A helical surface crowded with charged and polar side chains poses an awkward problem for a binder: the nonpolar patches are small, and every polar group stripped of water needs a new partner. The target here, large ribosomal subunit protein uL29 from Acidobacteriota, presented such a surface to a nanobody. All structures and effects on binding described below were predicted by computation, and none was measured in the laboratory.

Target sequence: MKRKEQLEQLREMDLEELQEQADALKESLFRLKFRKSLGVGEVVNDIRREKKTLARVYTVIRQLKRESVAAEKSENAQVS

Starting nanobody: QVQLVESGGGLVQAGGSLRLSCAVSGRPVRTPNMGWFRQAPGKEREFVAGIQWNDGSTYVADSAKGRFTISRDNAKNSVYLQMDSLKPEDTALYYCAAPRYISGYISIEEGDYGYWGQGTQVTVSS

Structure prediction before any mutation:
């Protein structure tokens, strides 16, 4: 269950760890896209896989931020 | 604080075999991919073999293709490098490594790996 295992690992991370994941994946994608532009190797599937992984990381980040914002918003519920 | 500990290195005659082990401990315990690198004296560290955690697919560098096999034991959080038909050119300090991130492919770039062991010496005599 490859997708489930990735999501389980990501959900065990805090926001700082998840941001580190996203930054590393963006750097990996940059290097892969650079190799693709030079015609070096067969990297199209690797780019696709990394894009999917990065999207999963962002999904978990957004979930954590929504939970944080909801908690803060309930404390600041007196909207002025 | 992920720890990687290599073992299994040693002195062996050309044509012989060794099996390297890499035990993974600390958090997170489930690293998505693992790789083996080696560094010969006076040379830069180079990729040897890698294994994808989720499906067990592997990639072996051309210099080791057909001679080295990477495998893993998920229950023991361990990765192995079986080295057969060893040559004097395989003499190096061998490191296991893991990326700091969950990746969908096996990278050959050491810069994608953030956790490293101390290395185990493999010496192949003629």
């Amino acid at each position: 269950m490859k997708r489930k295992e990735q999501l389980e690992q990501l959900r065990e991370m805090d926001l700082e760890e998840l941001q580190e994941q996203a930054d590393a994946l963006k750097e990996s994608l940059f290097r892969l896209k650079f190799r693709k532009s030079l015609g070096v190797g067969e990297v199209v599937n690797d780019i696709r896989r990394e894009k999917k992984t990065l999207a999963r990381v962002y999904t978990v980040i957004r979930q954590l931020k929504r939970e944080s914002v909801a908690a803060e918003k309930s404390e600041n519920a007196q909207v002025s | 604080q992920v720890q990687l500990v290599e073992s299994g290195g040693g002195l062996v005659q050309a044509g012989g075999s060794l099996r390297l082990s890499c035990a993974v401990s600390g958090r997170p315990v489930r690293t998505p991919n693992m790789g083996w690198f080696r560094q010969a004296p006076g040379k830069e560290r180079e990729f040897v073999a890698g294994i994808q955690w989720n499906d067990g697919s592997t990639y072996v560098a051309d210099s080791a293709k057909g001679r080295f096999t990477i495998s893993r034991d998920n229950a023991k959080n361990s990765v192995y490098l079986q080295m057969d038909s060893l040559k004097p050119e395989d003499t190096a300090l061998y490191y296991c490594a893991a990326p700091r991130y969950i990746s969908g492919y096996i990278s050959i770039e050491e810069g994608d790996y953030g956790y490293w062991g101390q290395g185990t010496q493999v010496t192949v005599s003629s």

Residues are numbered sequentially along each chain, without an antibody numbering scheme, and belong to the nanobody unless marked as the target's. At the start, CDR3 supplied most of the contacts. Y101 lay on target Q21, A24, L25 and S28, I102 on target Q6, Q9 and L10, and Y105 on target L32, D46 and E50, while D112 formed a salt bridge with target R31. Each mutant was built on, and compared with, the best design so far, called the reference.

N54A, in CDR2, was predicted to boost binding. The asparagine had only grazed target K2, E5 and Q6, whereas alanine packed against target Q6, and I102 gained packing on target Q21. Removing an amide that had no hydrogen-bond partner on the target may have let the loop settle closer. This mutant became the reference.

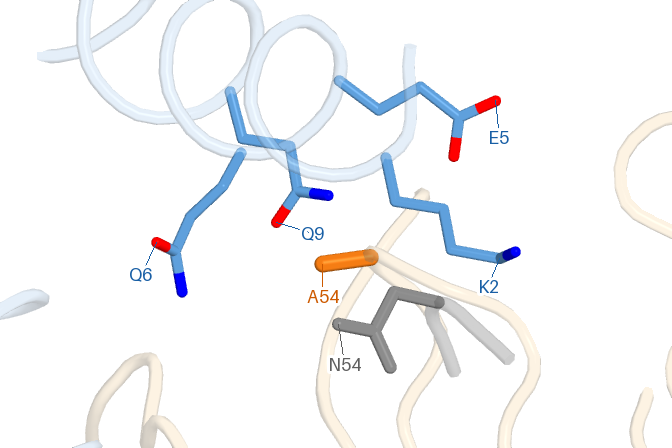
N54A beside target K2, E5, Q6 and Q9, with the old side chain gray, the new one orange and target residues blue, as in all the close-ups. Each close-up shows one of several predicted models, with close polar atoms joined by dashes; some don't hold up in repeat predictions, and the text doesn't count them.

D55R+Y101T+G104Q+E109W ranked lower. R55 lost the aspartate's contact with target K2, a lysine unlikely to welcome another positive charge. T101 still touched target A24 and L25 but lacked the tyrosine's hydrogen bonds to target S28 and R31. Q104 gave up a backbone hydrogen bond to target E50, and W109 packed on target R31 instead of R35. The pose also shifted, so blame could not be apportioned.

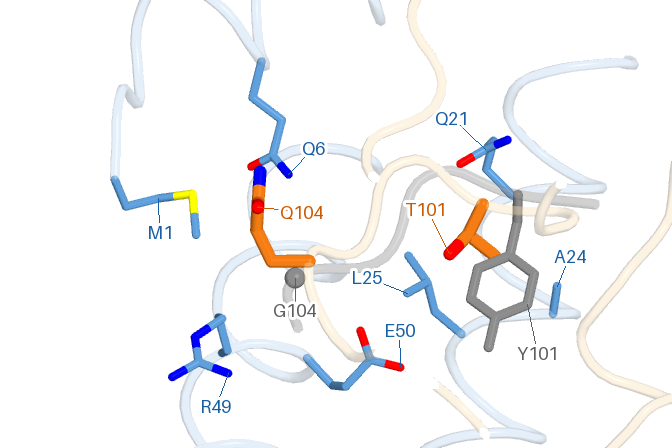
Y101T and G104Q with target M1, Q6, Q21, A24, L25, R49 and E50.

Y101F+Y105N was predicted to bind more tightly. Phenylalanine surrendered the hydroxyl's hydrogen bonds but kept the ring on target A24, L25 and S28. At 105, aromatic packing gave way to hydrogen bonds with target R49, E50 and the backbone of target D46; an amide, being both donor and acceptor, suits such mixed charges. In the shifted pose, R100 formed a salt bridge with target E27. Both mutations entered the reference, their separate contributions unknown.

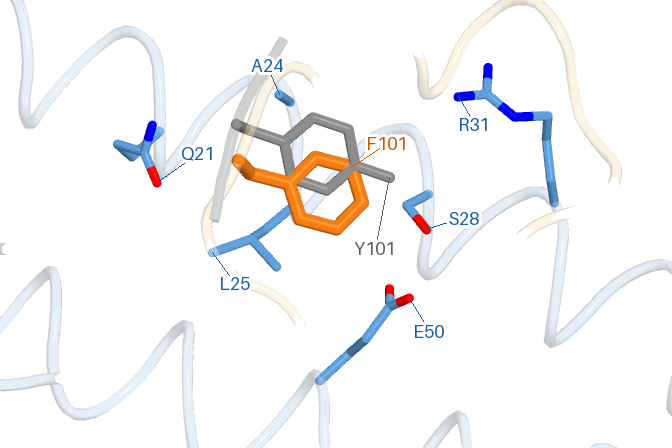
Y101F with target Q21, A24, L25, S28, R31 and E50.

A54H+F101Y+N105L+D112R ranked far lower, and no reliable complex emerged. Leucine could not have reproduced the side-chain hydrogen bonds of N105, and arginine at 112 reversed a charge that had paired with target R31. Both were plausible causes, but neither was isolated.

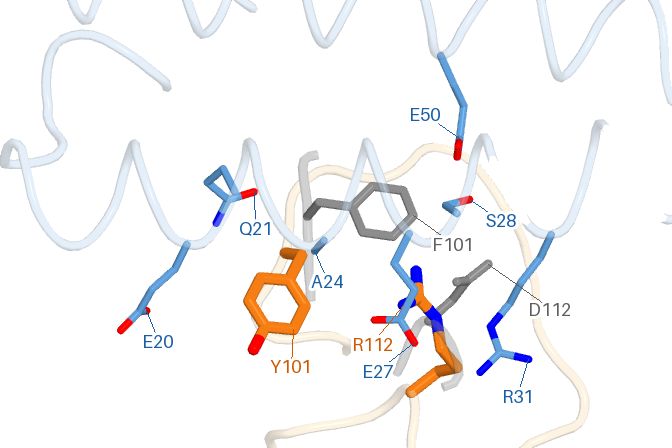
F101Y and D112R with target E20, Q21, A24, E27, S28, R31 and E50.

G104D+S107N, both in CDR3, was predicted to diminish binding. Where glycine had just brushed target R49, aspartate hydrogen-bonded to target Q6 and the backbone of target M1. Position 107 made no lasting contact in either form. Along the loop, however, N105 lost its bond to the backbone of target D46, and I108 and E109 lost packing on target R35 and R31, respectively.

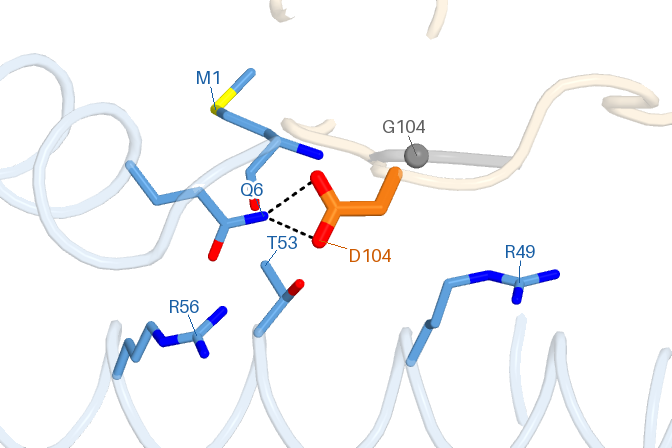
G104D with target M1, Q6, R49, T53 and R56.

With E109N alone, the nanobody was predicted to bind far more weakly. The CDR3 glutamate had packed on target R31 and formed a salt bridge with target R35; the shorter, neutral asparagine scarcely reached the latter. Charge and reach probably both mattered beside these arginines.

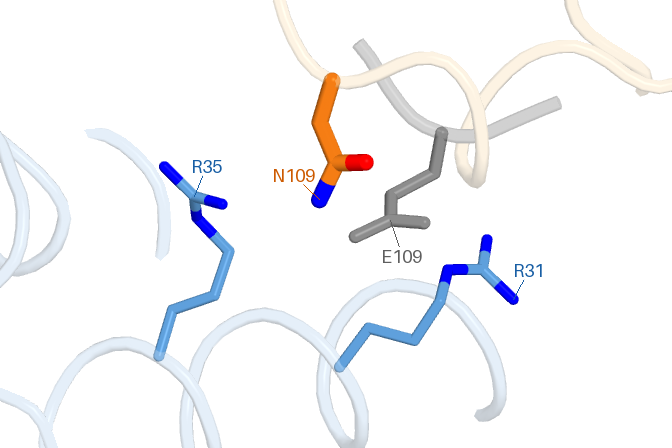
E109N with target R31 and R35.

R100Y+F101Y+N105Y+G111I ranked far below the reference. Y100 lost the salt bridge to target E27 and the backbone hydrogen bond to target Q21, and I111 found no stable contact. The restored tyrosines regained familiar contacts, Y101 bonding to target S28 and Y105 packing on target L32, D46 and E50, but the polar network of N105 was gone. The added bulk apparently did not repay these losses.

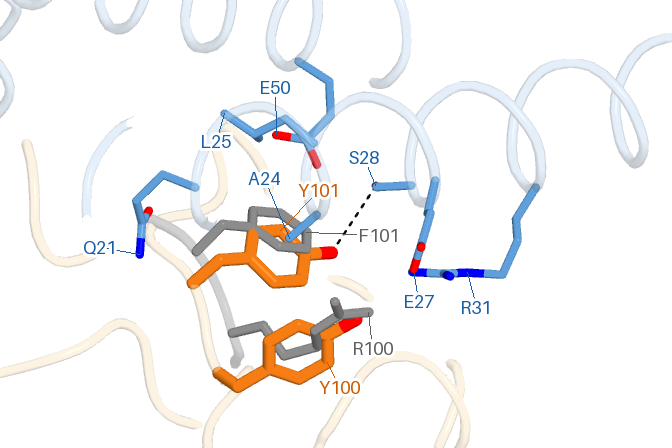
F101Y and R100Y with target Q21, A24, L25, E27, S28, R31 and E50.

G104D by itself left the ranking essentially unchanged and was not retained. The aspartate again bonded to target Q6 and the backbone of target M1, and it packed on target R49. Its new bonds may have only offset the cost of desolvating a carboxylate. The earlier decline with G104D+S107N therefore pointed to S107N, alone or in combination.

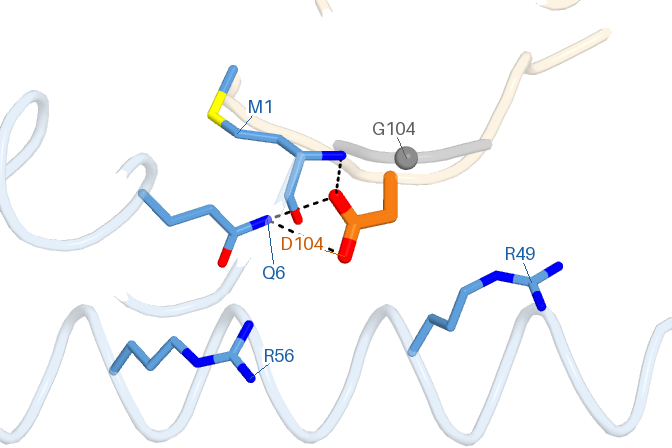
G104D with target M1, Q6, R49 and R56.

R100A+I102A+N105D+D112H was predicted to diminish binding greatly. A102 kept a backbone hydrogen bond to target Q21 but lost the isoleucine's packing on target M1, Q6, Q9, L10 and M13. The salt bridges from positions 100 and 112 to target E27 and R31 disappeared, and F101 slid off target A24 and S28 as the pose shifted. A new salt bridge from D105 to target R49 did not compensate.

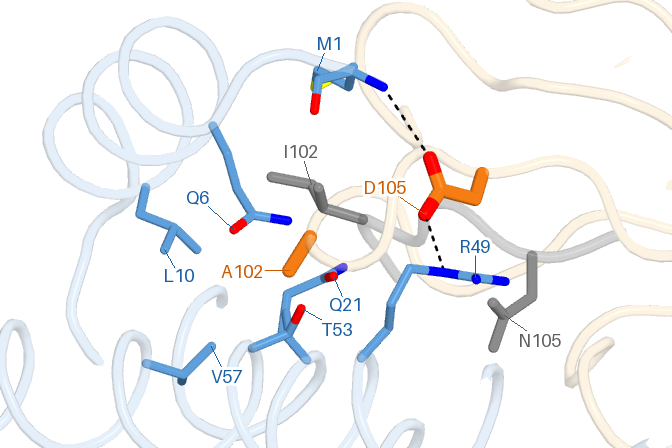
I102A and N105D with target M1, Q6, L10, Q21, R49, T53 and V57.

W53Y, in CDR2, ranked about level with the reference and was not kept. Neither ring made steady contact with the target, consistent with an exchange of aromatics outside the contact surface.

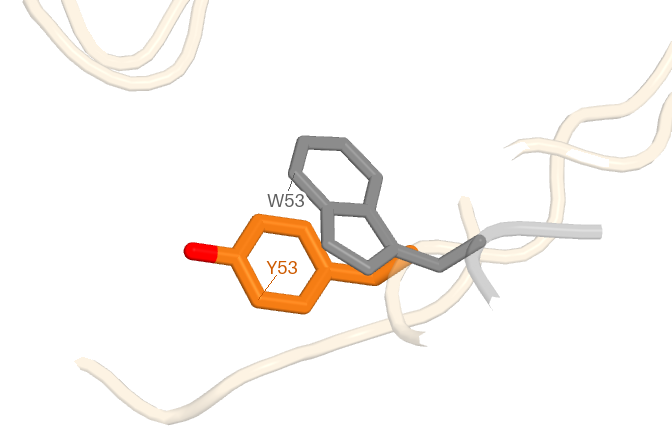
W53Y, with no target residue near enough to be drawn.

W53Y+E109N ranked far lower and yielded no dependable pose. Since W53Y alone had been neutral and E109N alone very costly, the likely cause was again the loss of the glutamate facing target R31 and R35.

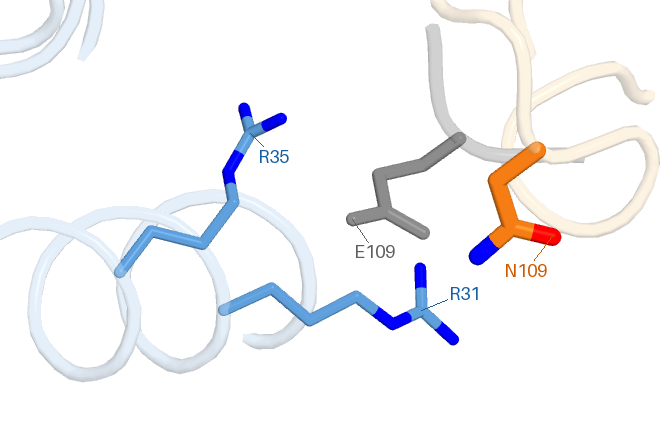
E109N with target R31 and R35.

R30S, in CDR1, was predicted to weaken binding sharply. In the reference the arginine had no persistent target contact, while the serine packed on target Q9 and F101 lost touch with target E50. These small changes did not explain so large an effect.

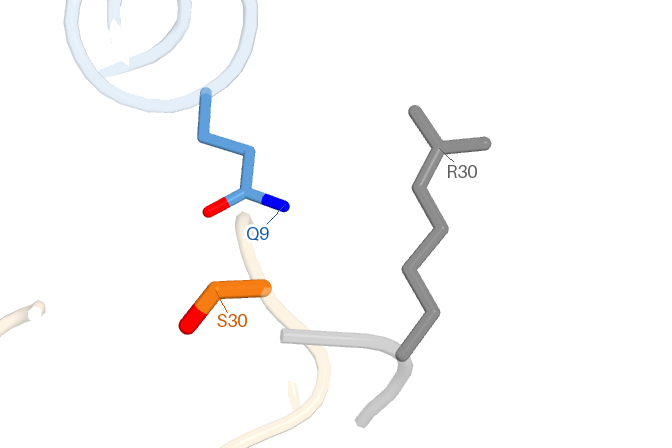
R30S near target Q9, with the old binder laid onto the new pose.

The neighboring mutation T31D ranked lower. Threonine had lightly touched target M1 and Q9, and aspartate held neither. R30 gained a backbone hydrogen bond to target Q9, while I102 exchanged packing on target M13 for target T53. The new charge may have disturbed the seating of the adjacent CDR3.

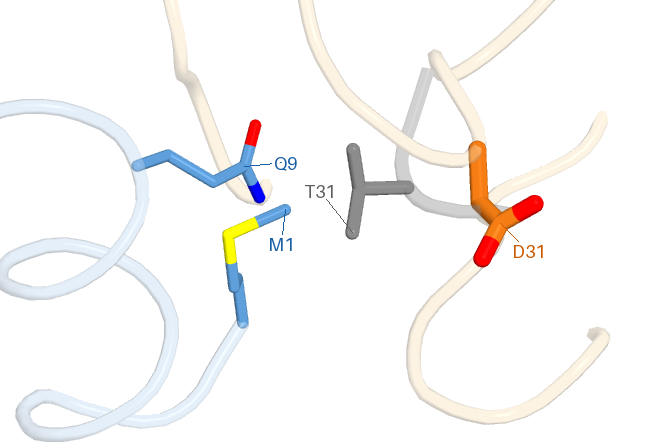
T31D with target M1 and Q9.

W53Y+A54S was predicted to bind much more weakly. Y53 and S54 only skimmed the target's first helix and N-terminus, yet I102 lost packing on target M1 and M13, and N105 its bond to the backbone of target D46. Given the neutrality of W53Y alone, suspicion fell on serine or on the pairing. Like the original asparagine, serine may have put a polar group where it had no partner.

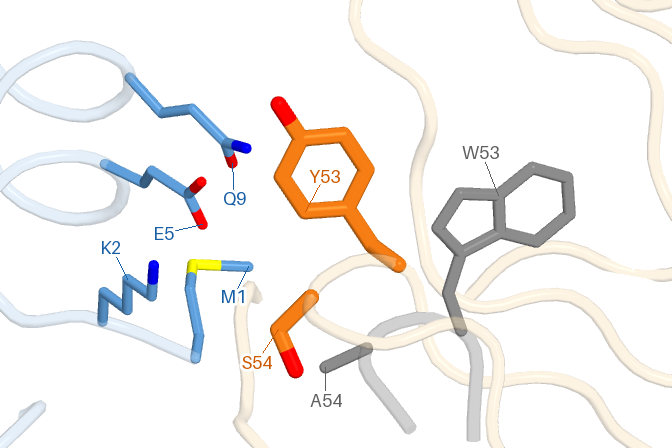
A54S and W53Y with target M1, K2, E5 and Q9.

R27G+R100Q+S103R+D112R ranked far lower, and the nanobody adopted a different pose. Position 27 stayed out of contact, but Q100 now bonded to target Q6, R103 paired with target E17 and E20, and R112 with target E12. These salt bridges did not make up for the original arrangement, in which R100 and D112 had matched target E27 and R31.

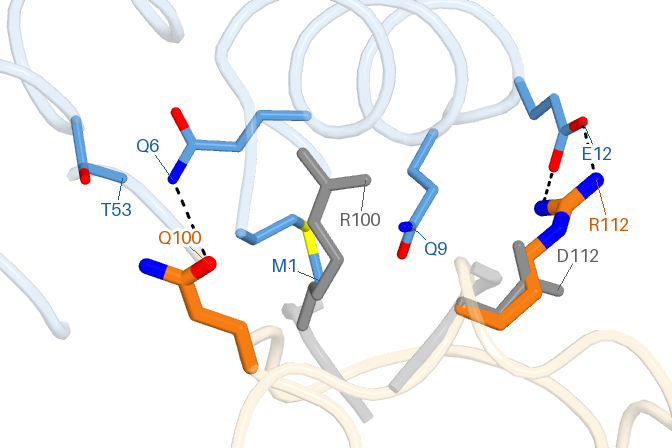
R100Q and D112R with target M1, Q6, Q9, E12 and T53, the old binder laid onto the new pose.

I102L was predicted to diminish binding severely. Leucine kept the backbone hydrogen bond to target Q21 and the packing on target L10, but lost target M1, Q6, Q9 and M13. Contacts made by N105, I108 and E109 were lost too. Because the two side chains are isomers, the result suggested a need for isoleucine's β-branched shape, beyond hydrophobicity alone.

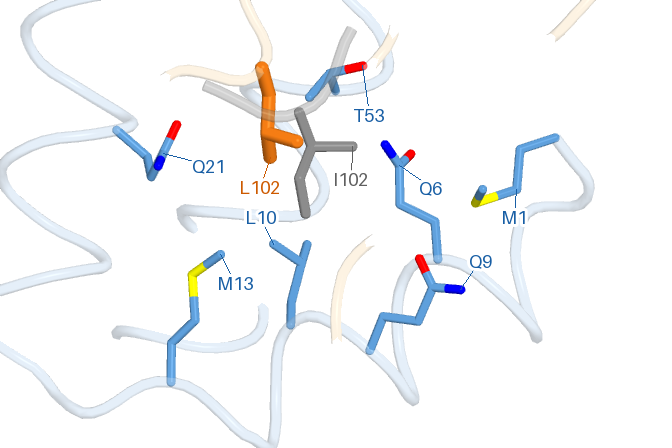
I102L with target M1, Q6, Q9, L10, M13, Q21 and T53.

For I102L+S103D+E109V+G111E the ranking fell far below the reference, with no credible pose. The mutant combined the already costly leucine with loss of the carboxylate that paired with target R35. The effects of the new acids at 103 and 111 could not be separated from these.

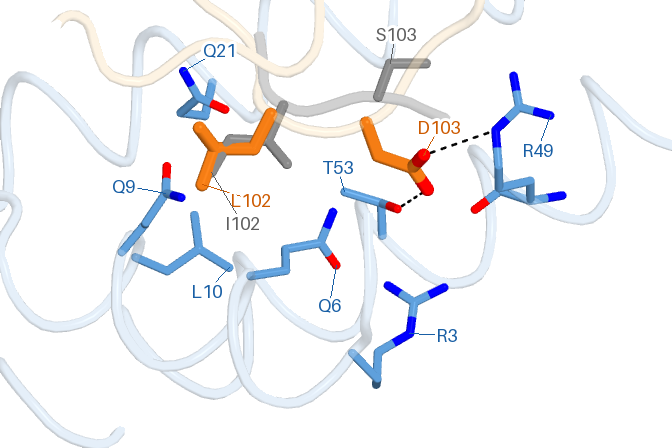
I102L and S103D with target R3, Q6, Q9, L10, Q21, R49 and T53.

P32T+W53Y+G104D+G111A was predicted to bind more tightly. A111 packed on target R31, which glycine had hardly touched. D104 packed on target K2 and hydrogen-bonded to target Q6, Y53 grazed the same helix, and D55 gained a salt bridge to target K2. Position 32 remained out of contact. As W53Y and G104D had each been neutral, the gain presumably came from P32T, G111A or cooperation among the mutations. All four were kept.

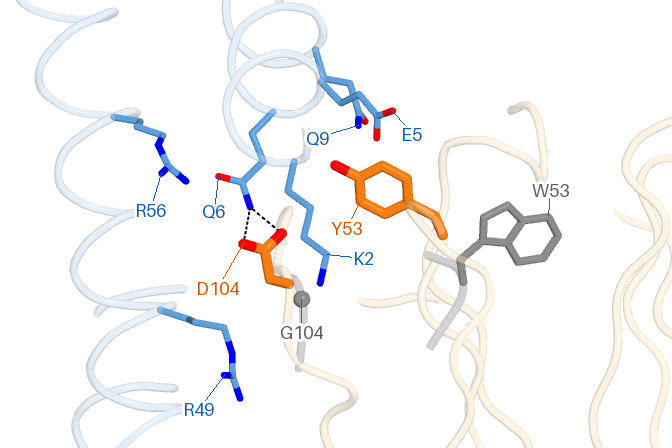
G104D and W53Y with target K2, E5, Q6, Q9, R49 and R56.

That mutant was the best design overall. Carrying P32T+W53Y+N54A+Y101F+G104D+Y105N+G111A, it ranked far higher than the starting nanobody, and its interface was predicted with confidence.

Final nanobody: QVQLVESGGGLVQAGGSLRLSCAVSGRPVRTTNMGWFRQAPGKEREFVAGIQYADGSTYVADSAKGRFTISRDNAKNSVYLQMDSLKPEDTALYYCAAPRFISDNISIEEADYGYWGQGTQVTVSS

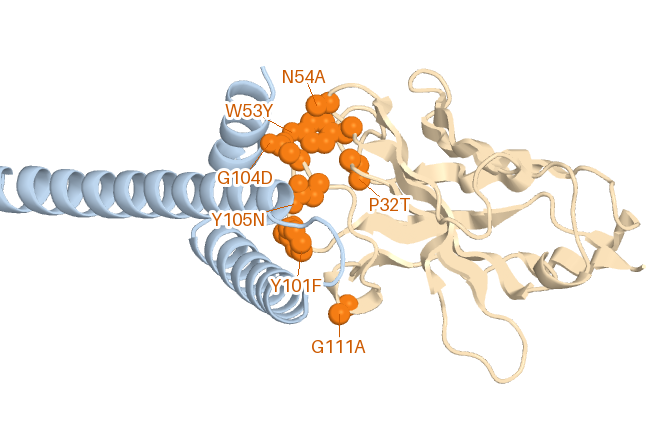
The final complex, with the target pale blue, the binder pale orange and side chains that differ from the start as orange spheres.

The predictions favored a CDR3 with a closely fitted nonpolar center and polar groups around it. Isoleucine at 102 covered target Q6, Q9, L10 and M13, while an aromatic ring at 101, best seen as phenylalanine alongside N105, lay on target A24, L25 and S28. The amide at 105 engaged target D46, R49 and E50. Complementary charges completed the interface: R100 for target E27, D112 for target R31, E109 for target R35 and D55 for target K2. Of these, only E109 was tested alone. At the margins, alanine was favored at 54 and accommodated at 111.

The predictions argued against reshaping I102, neutralizing E109, placing serine at 54 or aspartate at 31, and replacing R30 with serine despite its lack of contacts. Mutants that removed or reversed the charges at 100 and 112 also ranked far lower, though always with other mutations present. Extra hydrogen bonds and salt bridges brought no predicted benefit when they came at the expense of this fit.